The target is the antibiotic biosynthesis monooxygenase from Apibacter muscae.

Target sequence: MVTVIAKITAKKDKINEVEKLLQSLIAPTLMEIGCKQYDLYRNITDNNIFFFHEIWNHKKYLDIHLKTERFLKTTQEITPLLECPIEISLVNKIIN

Starting binder, a 73-residue minibinder: QNDSEEDEESEEEKAEKIKMLTQLQAQLKQKLKILKKMLKGATSPKEKKKLEKMIDKVQMKIFFIQIMLIRLQ

A model of the two together, with the target as the first chain:
Amino acid sequence: MVTVIAKITAKKDKINEVEKLLQSLIAPTLMEIGCKQYDLYRNITDNNIFFFHEIWNHKKYLDIHLKTERFLKTTQEITPLLECPIEISLVNKIIN
Amino acid sequence: QNDSEEDEESEEEKAEKIKMLTQLQAQLKQKLKILKKMLKGATSPKEKKKLEKMIDKVQMKIFFIQIMLIRLQ
Repeated sequence: MVTVIAKITAKKDKINEVEKLLQSLIAPTLMEIGCKQYDLYRNITDNNIFFFHEIWNHKKYLDIHLKTERFLKTTQEITPLLECPIEISLVNKIIN
Repeated sequence: QNDSEEDEESEEEKAEKIKMLTQLQAQLKQKLKILKKMLKGATSPKEKKKLEKMIDKVQMKIFFIQIMLIRLQ
């Protein structure tokens, strides 16, 4: 099982446009084989910052997702609207 | 770490690609810092537009390298 946290920082004058593009990924990605979770969040204090919290059954399904035309096209469209490159982290849950 | 016997043949190729991509990404991140500093100092609207376009291209390259590195792991 693979957990992904992605941070997206929109330009301050492009927040709504970025949100629309990110939202367009949710339903199609949830339908992809191996996708267990694909949740989008907005930061409470800095409303131009978004997070995806994703869970994939196996790394191979994440790899397929990252090759989809939809993902690549959306990231091409979104990049000029961002303050910095999307930050993608593969993470492990820390257990007590 | 991936537990696959079939990945052994490509492990050396993967390691070489990871090294190359990591080095390229570091170079692009440094270029991005320079371009952002130049943008802060730019006074001409034409110069600002050129710098913003260059920044967008470099940011896209940094992102694609990140994707390739994730897929190689």

All structures and all changes in binding described here are computational predictions, and none has been checked by experiment.

The Ile67Phe mutant is expected to be a much weaker binder than the starting design. Ile67, on the binder's second helix, rests against the target's Leu66 and Phe71. With phenylalanine there, the binder cannot be placed reliably on the target. A rigid ring may be too bulky for this hydrophobic spot, though there are no dependable new contacts to show it. The starting design remains the current lead.

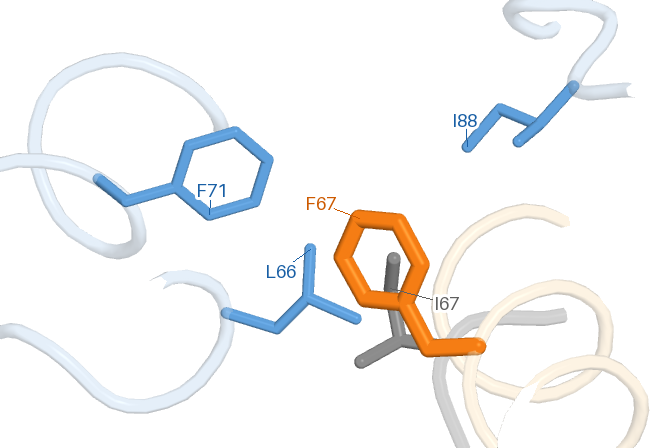
Ile67Phe beside target Leu66, Phe71 and Ile88, with the old side chain in gray, the new one in orange and the target's residues in blue. Here and below, any dashes link polar atoms that lie close in one sampled model; the text follows the consensus of the predictions, so the two can differ.

With Asp56Thr/Met60Phe, predicted binding is stronger. Both positions are on the second helix. Thr56 touches the target's Pro80 as the aspartate did, but without putting a charge against that nonpolar ring. Met60 lay along the target's Thr75, Gln76 and Thr79, and Phe60 covers Thr75 and Gln76 with a broader, less flexible surface. Either substitution could account for the gain. Both are carried forward in the new lead.

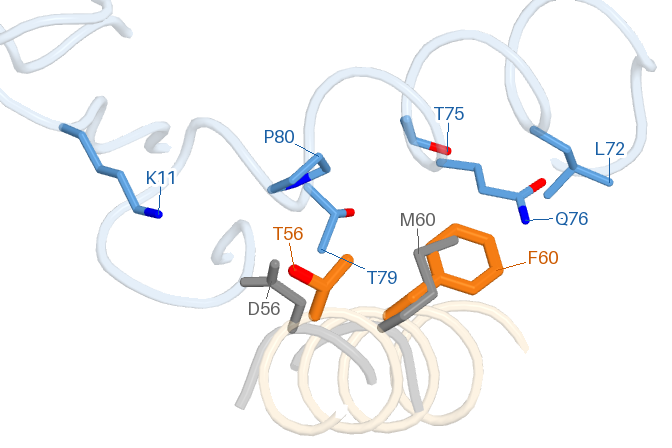
Met60Phe and Asp56Thr, with target residues including Thr75, Gln76, Thr79 and Pro80.

Thr56Ile/Ile67Leu leaves the modelled interaction about as strong as that of the current lead. Ile56 still meets the target's Pro80, and Leu67 keeps the same partners as isoleucine, the target's Leu66 and Phe71. Nearby, binder Gln59 loses a hydrogen bond to the backbone of target Thr79. The two sites seem to accept similar branched side chains, and neither substitution is kept.

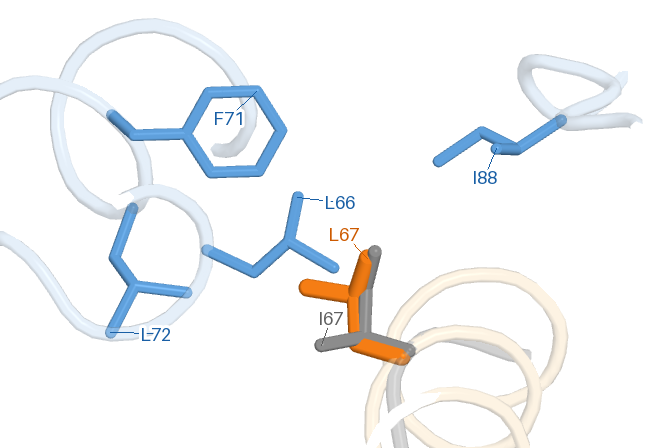
Ile67Leu with target Leu66, Phe71, Leu72 and Ile88.

The Ile67Thr mutant is predicted to bind more tightly and becomes the current lead. The smaller, more polar threonine stays against the target's Leu66 but no longer reaches its Phe71. Binder Gln66 also loses both its side-chain contact with target Ile88 and its hydrogen bond to that residue's backbone. These losses do not explain the improvement, although a preference for a small residue here would fit the poor result with phenylalanine.

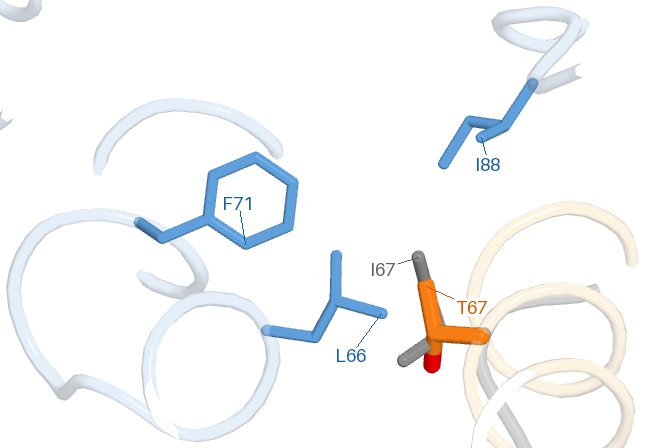
Ile67Thr with target Leu66, Phe71 and Ile88.

For Asp3Phe/Ile18Thr/Thr67Leu/Arg71Ile, the modelled interaction gets stronger. Positions 3 and 18, on the first helix, have no lasting contact with the target before or after. Leu67 reaches the target's Phe71 as well as its Leu66, and binder Gln66 again lies against target Ile88 and hydrogen-bonds to the backbone of Ile86 and Ile88. Near the end of the second helix, Ile71 keeps the arginine's contacts with target Asp63, Leu66 and Lys67, while removing a positive charge from beside that lysine. Less repulsion and fuller hydrophobic contact are both plausible causes, but neither is isolated. All four substitutions pass into the current lead.

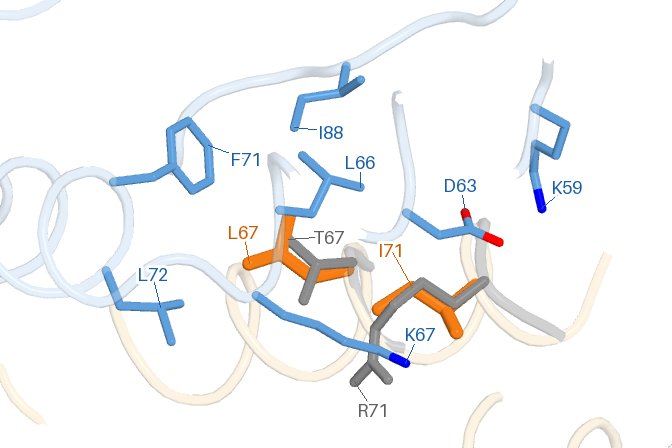
Arg71Ile and Thr67Leu, with target residues including Asp63, Leu66, Lys67 and Phe71.

Leu32Phe/Gln66Lys/Leu67Met/Ile71Leu is predicted to bind far more weakly and is not kept. On the first helix, Phe32 adds the target's Cys84 to the existing contact with Pro85. Lys66 still touches target Ile88 but loses the glutamine's hydrogen bonds to the backbone of Ile86 and Ile88. Met67 gives up target Phe71, and Leu71 gives up target Lys67 while gaining a backbone hydrogen bond to Lys59. A new salt bridge between binder Lys36 and target Glu83 does not rescue the mutant. Losing the glutamine may matter, since its amide can both donate and accept hydrogen bonds and lysine can only donate, but the four effects cannot be separated.

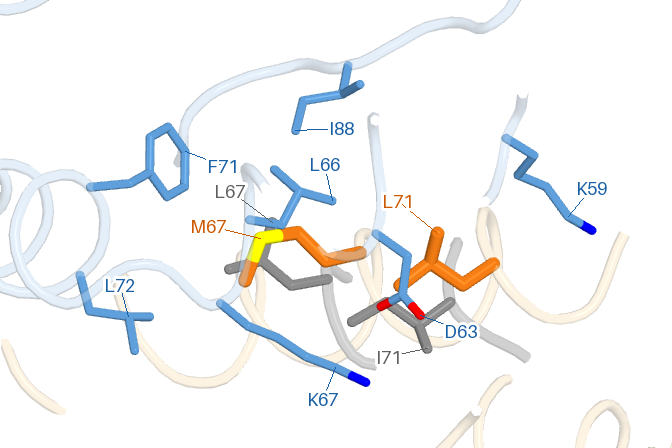
Ile71Leu and Leu67Met, with target residues including Lys59, Asp63, Leu66, Lys67 and Phe71.

Predicted binding is essentially unchanged by Phe64Val. Phe64, on the second helix, leans on the target's Leu72, whereas the shorter valine makes no lasting contact. That hydrophobic contact therefore appears to contribute little. The current lead keeps its phenylalanine.

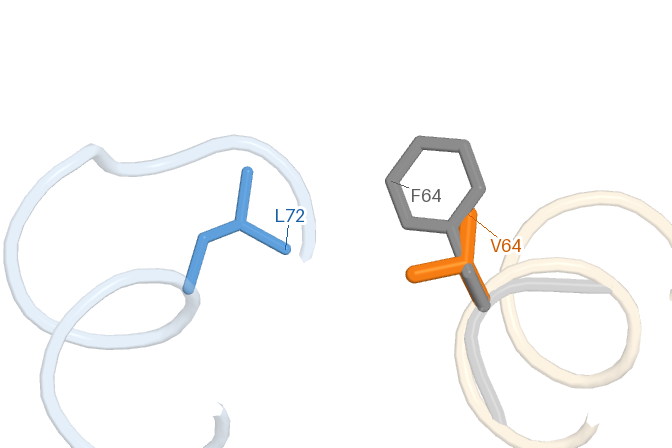
Phe64Val with target Leu72.

With Phe63Trp, the modelled interaction gets much weaker. Phe63, midway along the interface on the second helix, sits between the target's helical Phe71 and Thr75 and its Ile86 and Ile88. Tryptophan keeps these partners, adds Pro85 and hydrogen-bonds to the Ile86 backbone, but the whole binder shifts. Binder Leu32 leaves target Pro85, and binder Lys36 and Gln59 lose their hydrogen bonds to the backbone of target Glu83 and Thr79, respectively. The larger ring probably fits only by displacing the binder, at a cost that the new contacts do not repay. Phe63 stays.

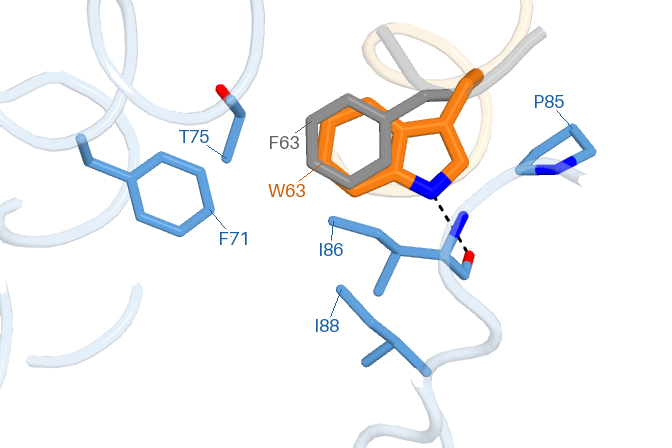
Phe63Trp with target Phe71, Thr75, Pro85, Ile86 and Ile88.

Ile70Thr is expected to give a much weaker binder and is set aside. Late in the second helix, Ile70 nestles against the target's Leu66, Ile88 and Leu90, and its backbone hydrogen-bonds to target Lys59. The mutant has no trustworthy modelled position on the target. Threonine is branched like isoleucine but smaller and polar, which suggests that this aliphatic cluster needs a full hydrophobic partner.

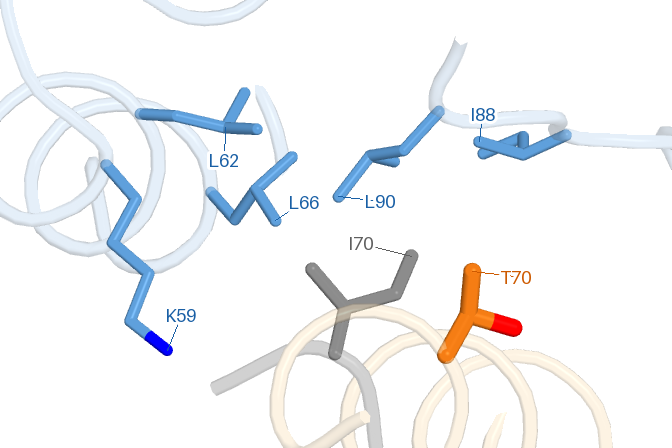
Ile70Thr with target Lys59, Leu62, Leu66, Ile88 and Leu90.

For Phe60Ser/Phe64Leu/Ile70Trp/Ile71Tyr, predicted binding is far weaker, and the current lead stands. No reliable arrangement of the complex emerges, so only the old contacts can guide an explanation. Serine removes the ring that covered the target's Thr75, Gln76 and Thr79, while tryptophan and tyrosine put large rings where two isoleucines fitted around the target's Leu66. Any of these could be responsible. Phe64Leu is a less likely cause, given that valine is tolerated there.

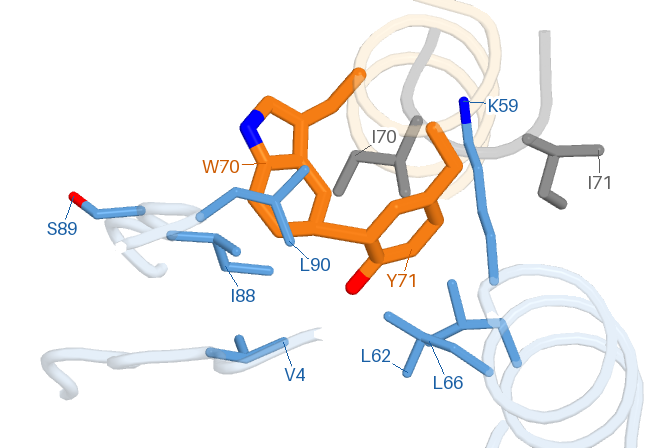
Ile70Trp and Ile71Tyr, with target residues including Lys59, Leu62, Leu66, Ile88 and Leu90.

The Phe60Tyr/Phe63Asn mutant is predicted to bind much more weakly. Tyr60 trades the target's Thr75 for Pro80, stays against Gln76 and Thr79, and hydrogen-bonds to the Gln76 backbone. Asn63 hydrogen-bonds to target Thr79 and the Ile86 backbone and touches Pro85 and Ile86, but loses the phenylalanine's contacts with Phe71, Thr75 and Ile88. The added polar bonds seem a poor exchange for buried nonpolar surface, although each substitution's share is unknown. Neither is retained.

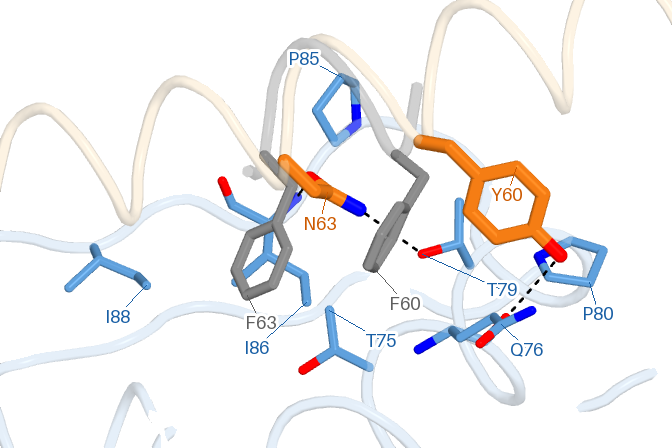
Phe63Asn and Phe60Tyr, with target residues including Thr75, Gln76, Thr79, Ile86 and Ile88.

Leu32Ile/Phe63Gln is expected to be a weaker binder than the current lead and is dropped. Ile32 does not hold the leucine's contact with the target's Pro85. Gln63 touches target Thr75, Pro85 and Ile86 and hydrogen-bonds to the Ile86 backbone, but misses Phe71 and Ile88. Binder Gln59 and Phe60 also lose their hold on target Thr79. An amide is probably a poor match for the ring's hydrophobic surroundings, but this mutant alone cannot distinguish that from the change at position 32.

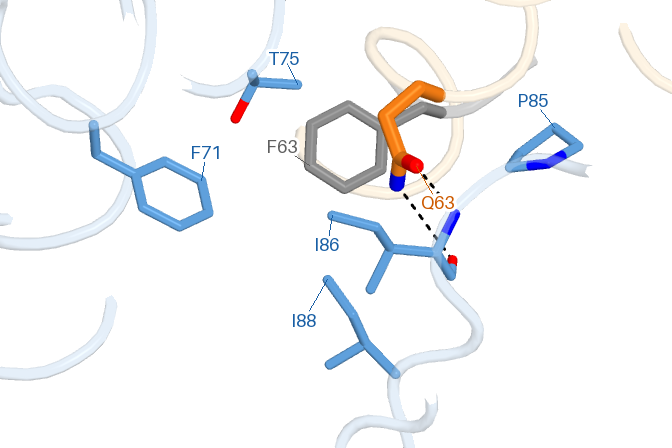
Phe63Gln with target Phe71, Thr75, Pro85, Ile86 and Ile88.

Gln73Arg makes no appreciable difference to predicted binding. This is the binder's C-terminal residue, just beyond the second helix, and both side chains only graze the target's Lys59 and Leu90. So loose a contact presumably leaves the added positive charge free to point into solvent. The current lead retains Gln73.

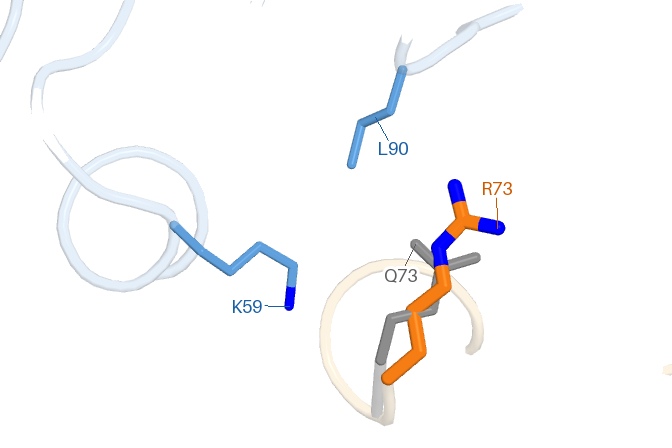
Gln73Arg with target Lys59 and Leu90.

The modelled interaction gets much weaker with Phe64Trp/Leu67Met. Trp64 contacts the target's Leu72 just as phenylalanine did. Met67 stays on target Leu66 but exchanges Phe71 for Ile88. Binder Gln66 loses its hydrogen bond to the backbone of target Ile86, and binder Phe60 leaves target Thr79. The backbone hydrogen bond to target Lys59 passes from binder Ile70 to Ile71 and Gln73. The larger ring, the longer methionine or both may be nudging the helix out of place, and neither is adopted.

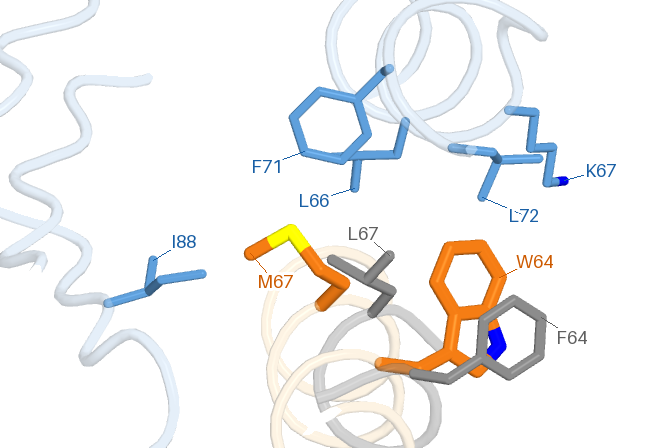
Leu67Met and Phe64Trp with target Leu66, Lys67, Phe71, Leu72 and Ile88.

The Ile71Leu mutant is predicted to bind about as tightly as the current lead, which keeps Ile71. Leucine holds the contacts with the target's Asp63 and Lys67 but not Leu66, and binder Phe64 slips off target Leu72. Either aliphatic isomer seems to serve here. This also makes Ile71Leu an unlikely cause, by itself, of the large predicted loss in the earlier mutant that contained it.

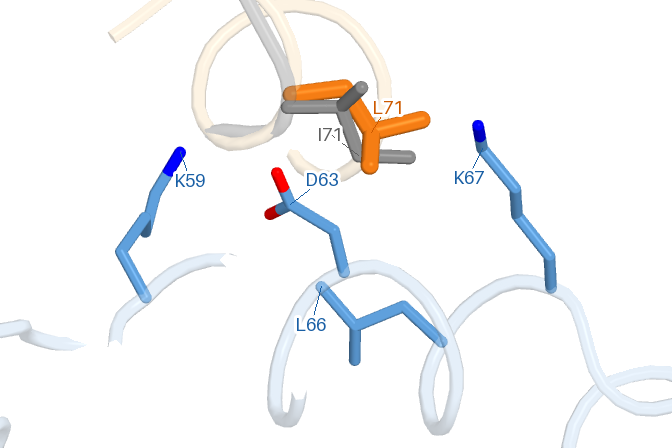
Ile71Leu with target Lys59, Asp63, Leu66 and Lys67.

With Phe63Gln alone, predicted binding is weaker. The glutamine touches the target's Pro85 and Ile86 and hydrogen-bonds to the Ile86 backbone, but leaves Phe71, Thr75 and Ile88 without the ring's contacts. Binder Leu32 loses target Pro85 even though it is not substituted. Replacing Phe63 is thus enough to account for the Leu32Ile/Phe63Gln result. Tryptophan, asparagine and glutamine all form the bond to Ile86, yet none of those mutants matches the current lead, so hydrophobic fit appears to matter more. Phe63 is retained.

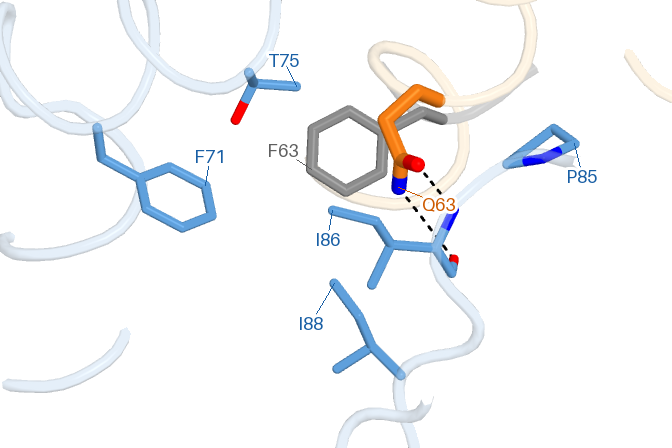
Phe63Gln with target Phe71, Thr75, Pro85, Ile86 and Ile88.

Gln59Trp/Leu67Met is expected to be a far weaker binder and is not carried forward. Gln59, on the second helix, hydrogen-bonds to the backbone of target Thr79 and lies against Cys84 and Pro85. Tryptophan spreads over Thr79 and the target's loop from Leu82 to Pro85 but loses that bond. Met67 keeps target Phe71 and swaps Leu66 for Leu72. Binder Lys36, Ile62 and Gln66 lose contacts with target Glu83, Pro85 and Ile86, respectively, as though the ring were crowding the loop. However, every mutant containing Met67 has fared badly, so tryptophan cannot be singled out.

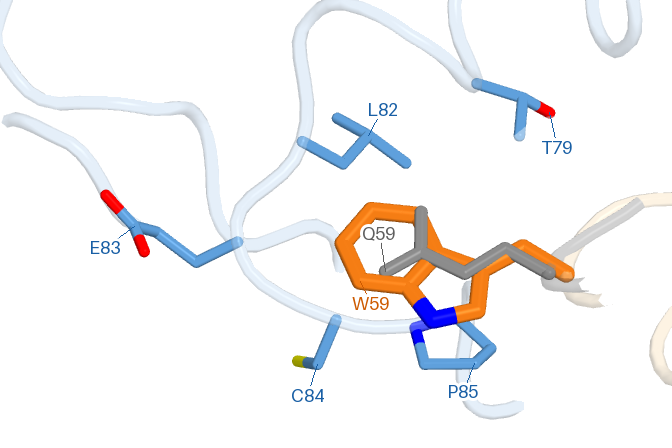
Gln59Trp with target Thr79, Leu82, Glu83, Cys84 and Pro85.

For Thr22Asn/Gln73Asn, the modelled interaction stays about the same. Position 22, on the first helix, has no persistent target contact with either residue. Asn73 still brushes the target's Lys59 but no longer Leu90, and binder Leu32 loses target Pro85 at no evident cost. These mild polar swaps lie away from the core of the interface, and neither is kept.

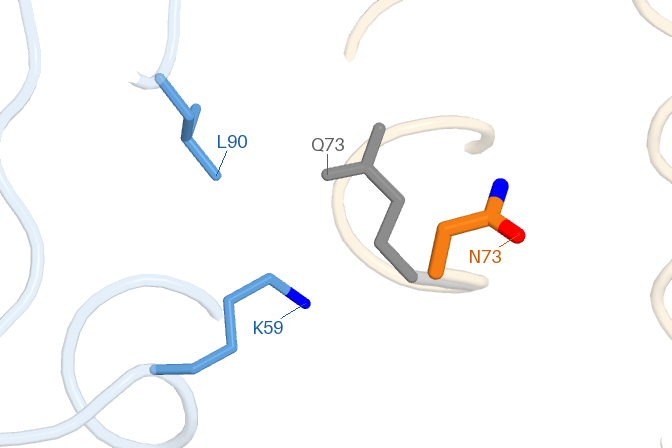
Gln73Asn with target Lys59 and Leu90.

The best design overall is the lead carrying Asp3Phe/Ile18Thr/Asp56Thr/Met60Phe/Ile67Leu/Arg71Ile relative to the start. It is predicted to bind much more tightly than the starting design, and its interface is modelled with confidence.

Final sequence: QNFSEEDEESEEEKAEKTKMLTQLQAQLKQKLKILKKMLKGATSPKEKKKLEKMITKVQFKIFFIQLMLIILQ

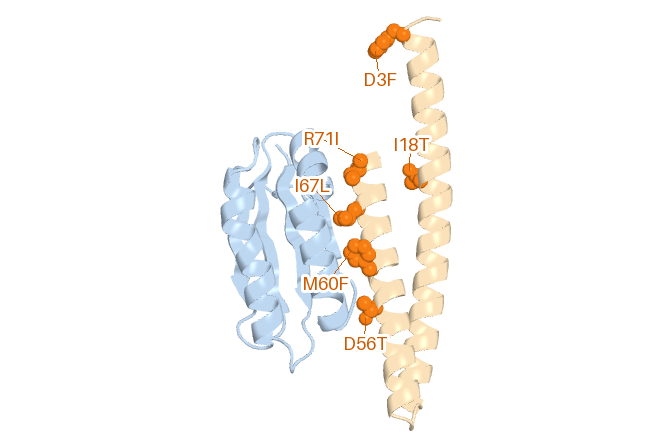
The whole final complex, with the target in pale blue, the binder in pale orange and the side chains that differ from the start as orange spheres.

Against this target, the predictions favor a helix with a closely fitted, mostly hydrophobic face. The clearest preferences are phenylalanine at binder position 63, among the target's Phe71, Thr75, Ile86 and Ile88, and isoleucine at 70, against its Leu66, Ile88 and Leu90. Position 67 suits a small or medium branched residue, whether threonine, isoleucine or leucine, and position 71 takes isoleucine or leucine beside the target's Lys67. Threonine at 56 and phenylalanine at 60 are favored as a pair along the target's helix from Thr75 to Pro80. Binder Gln59 and Gln66 supply hydrogen bonds to the target's backbone and look worth keeping, although neither was replaced alone. Position 64 tolerates a smaller residue, and position 73 accepts different polar ones.

The predictions argue against tryptophan or an amide at 63, threonine at 70 and phenylalanine at 67. With less certainty, since these changed only in combinations, they also argue against methionine at 67, large rings at 59, 70 and 71, and a positive charge at 71. Extra contacts or hydrogen bonds at one position are not expected to help if they come at the expense of the fit along the rest of the helix.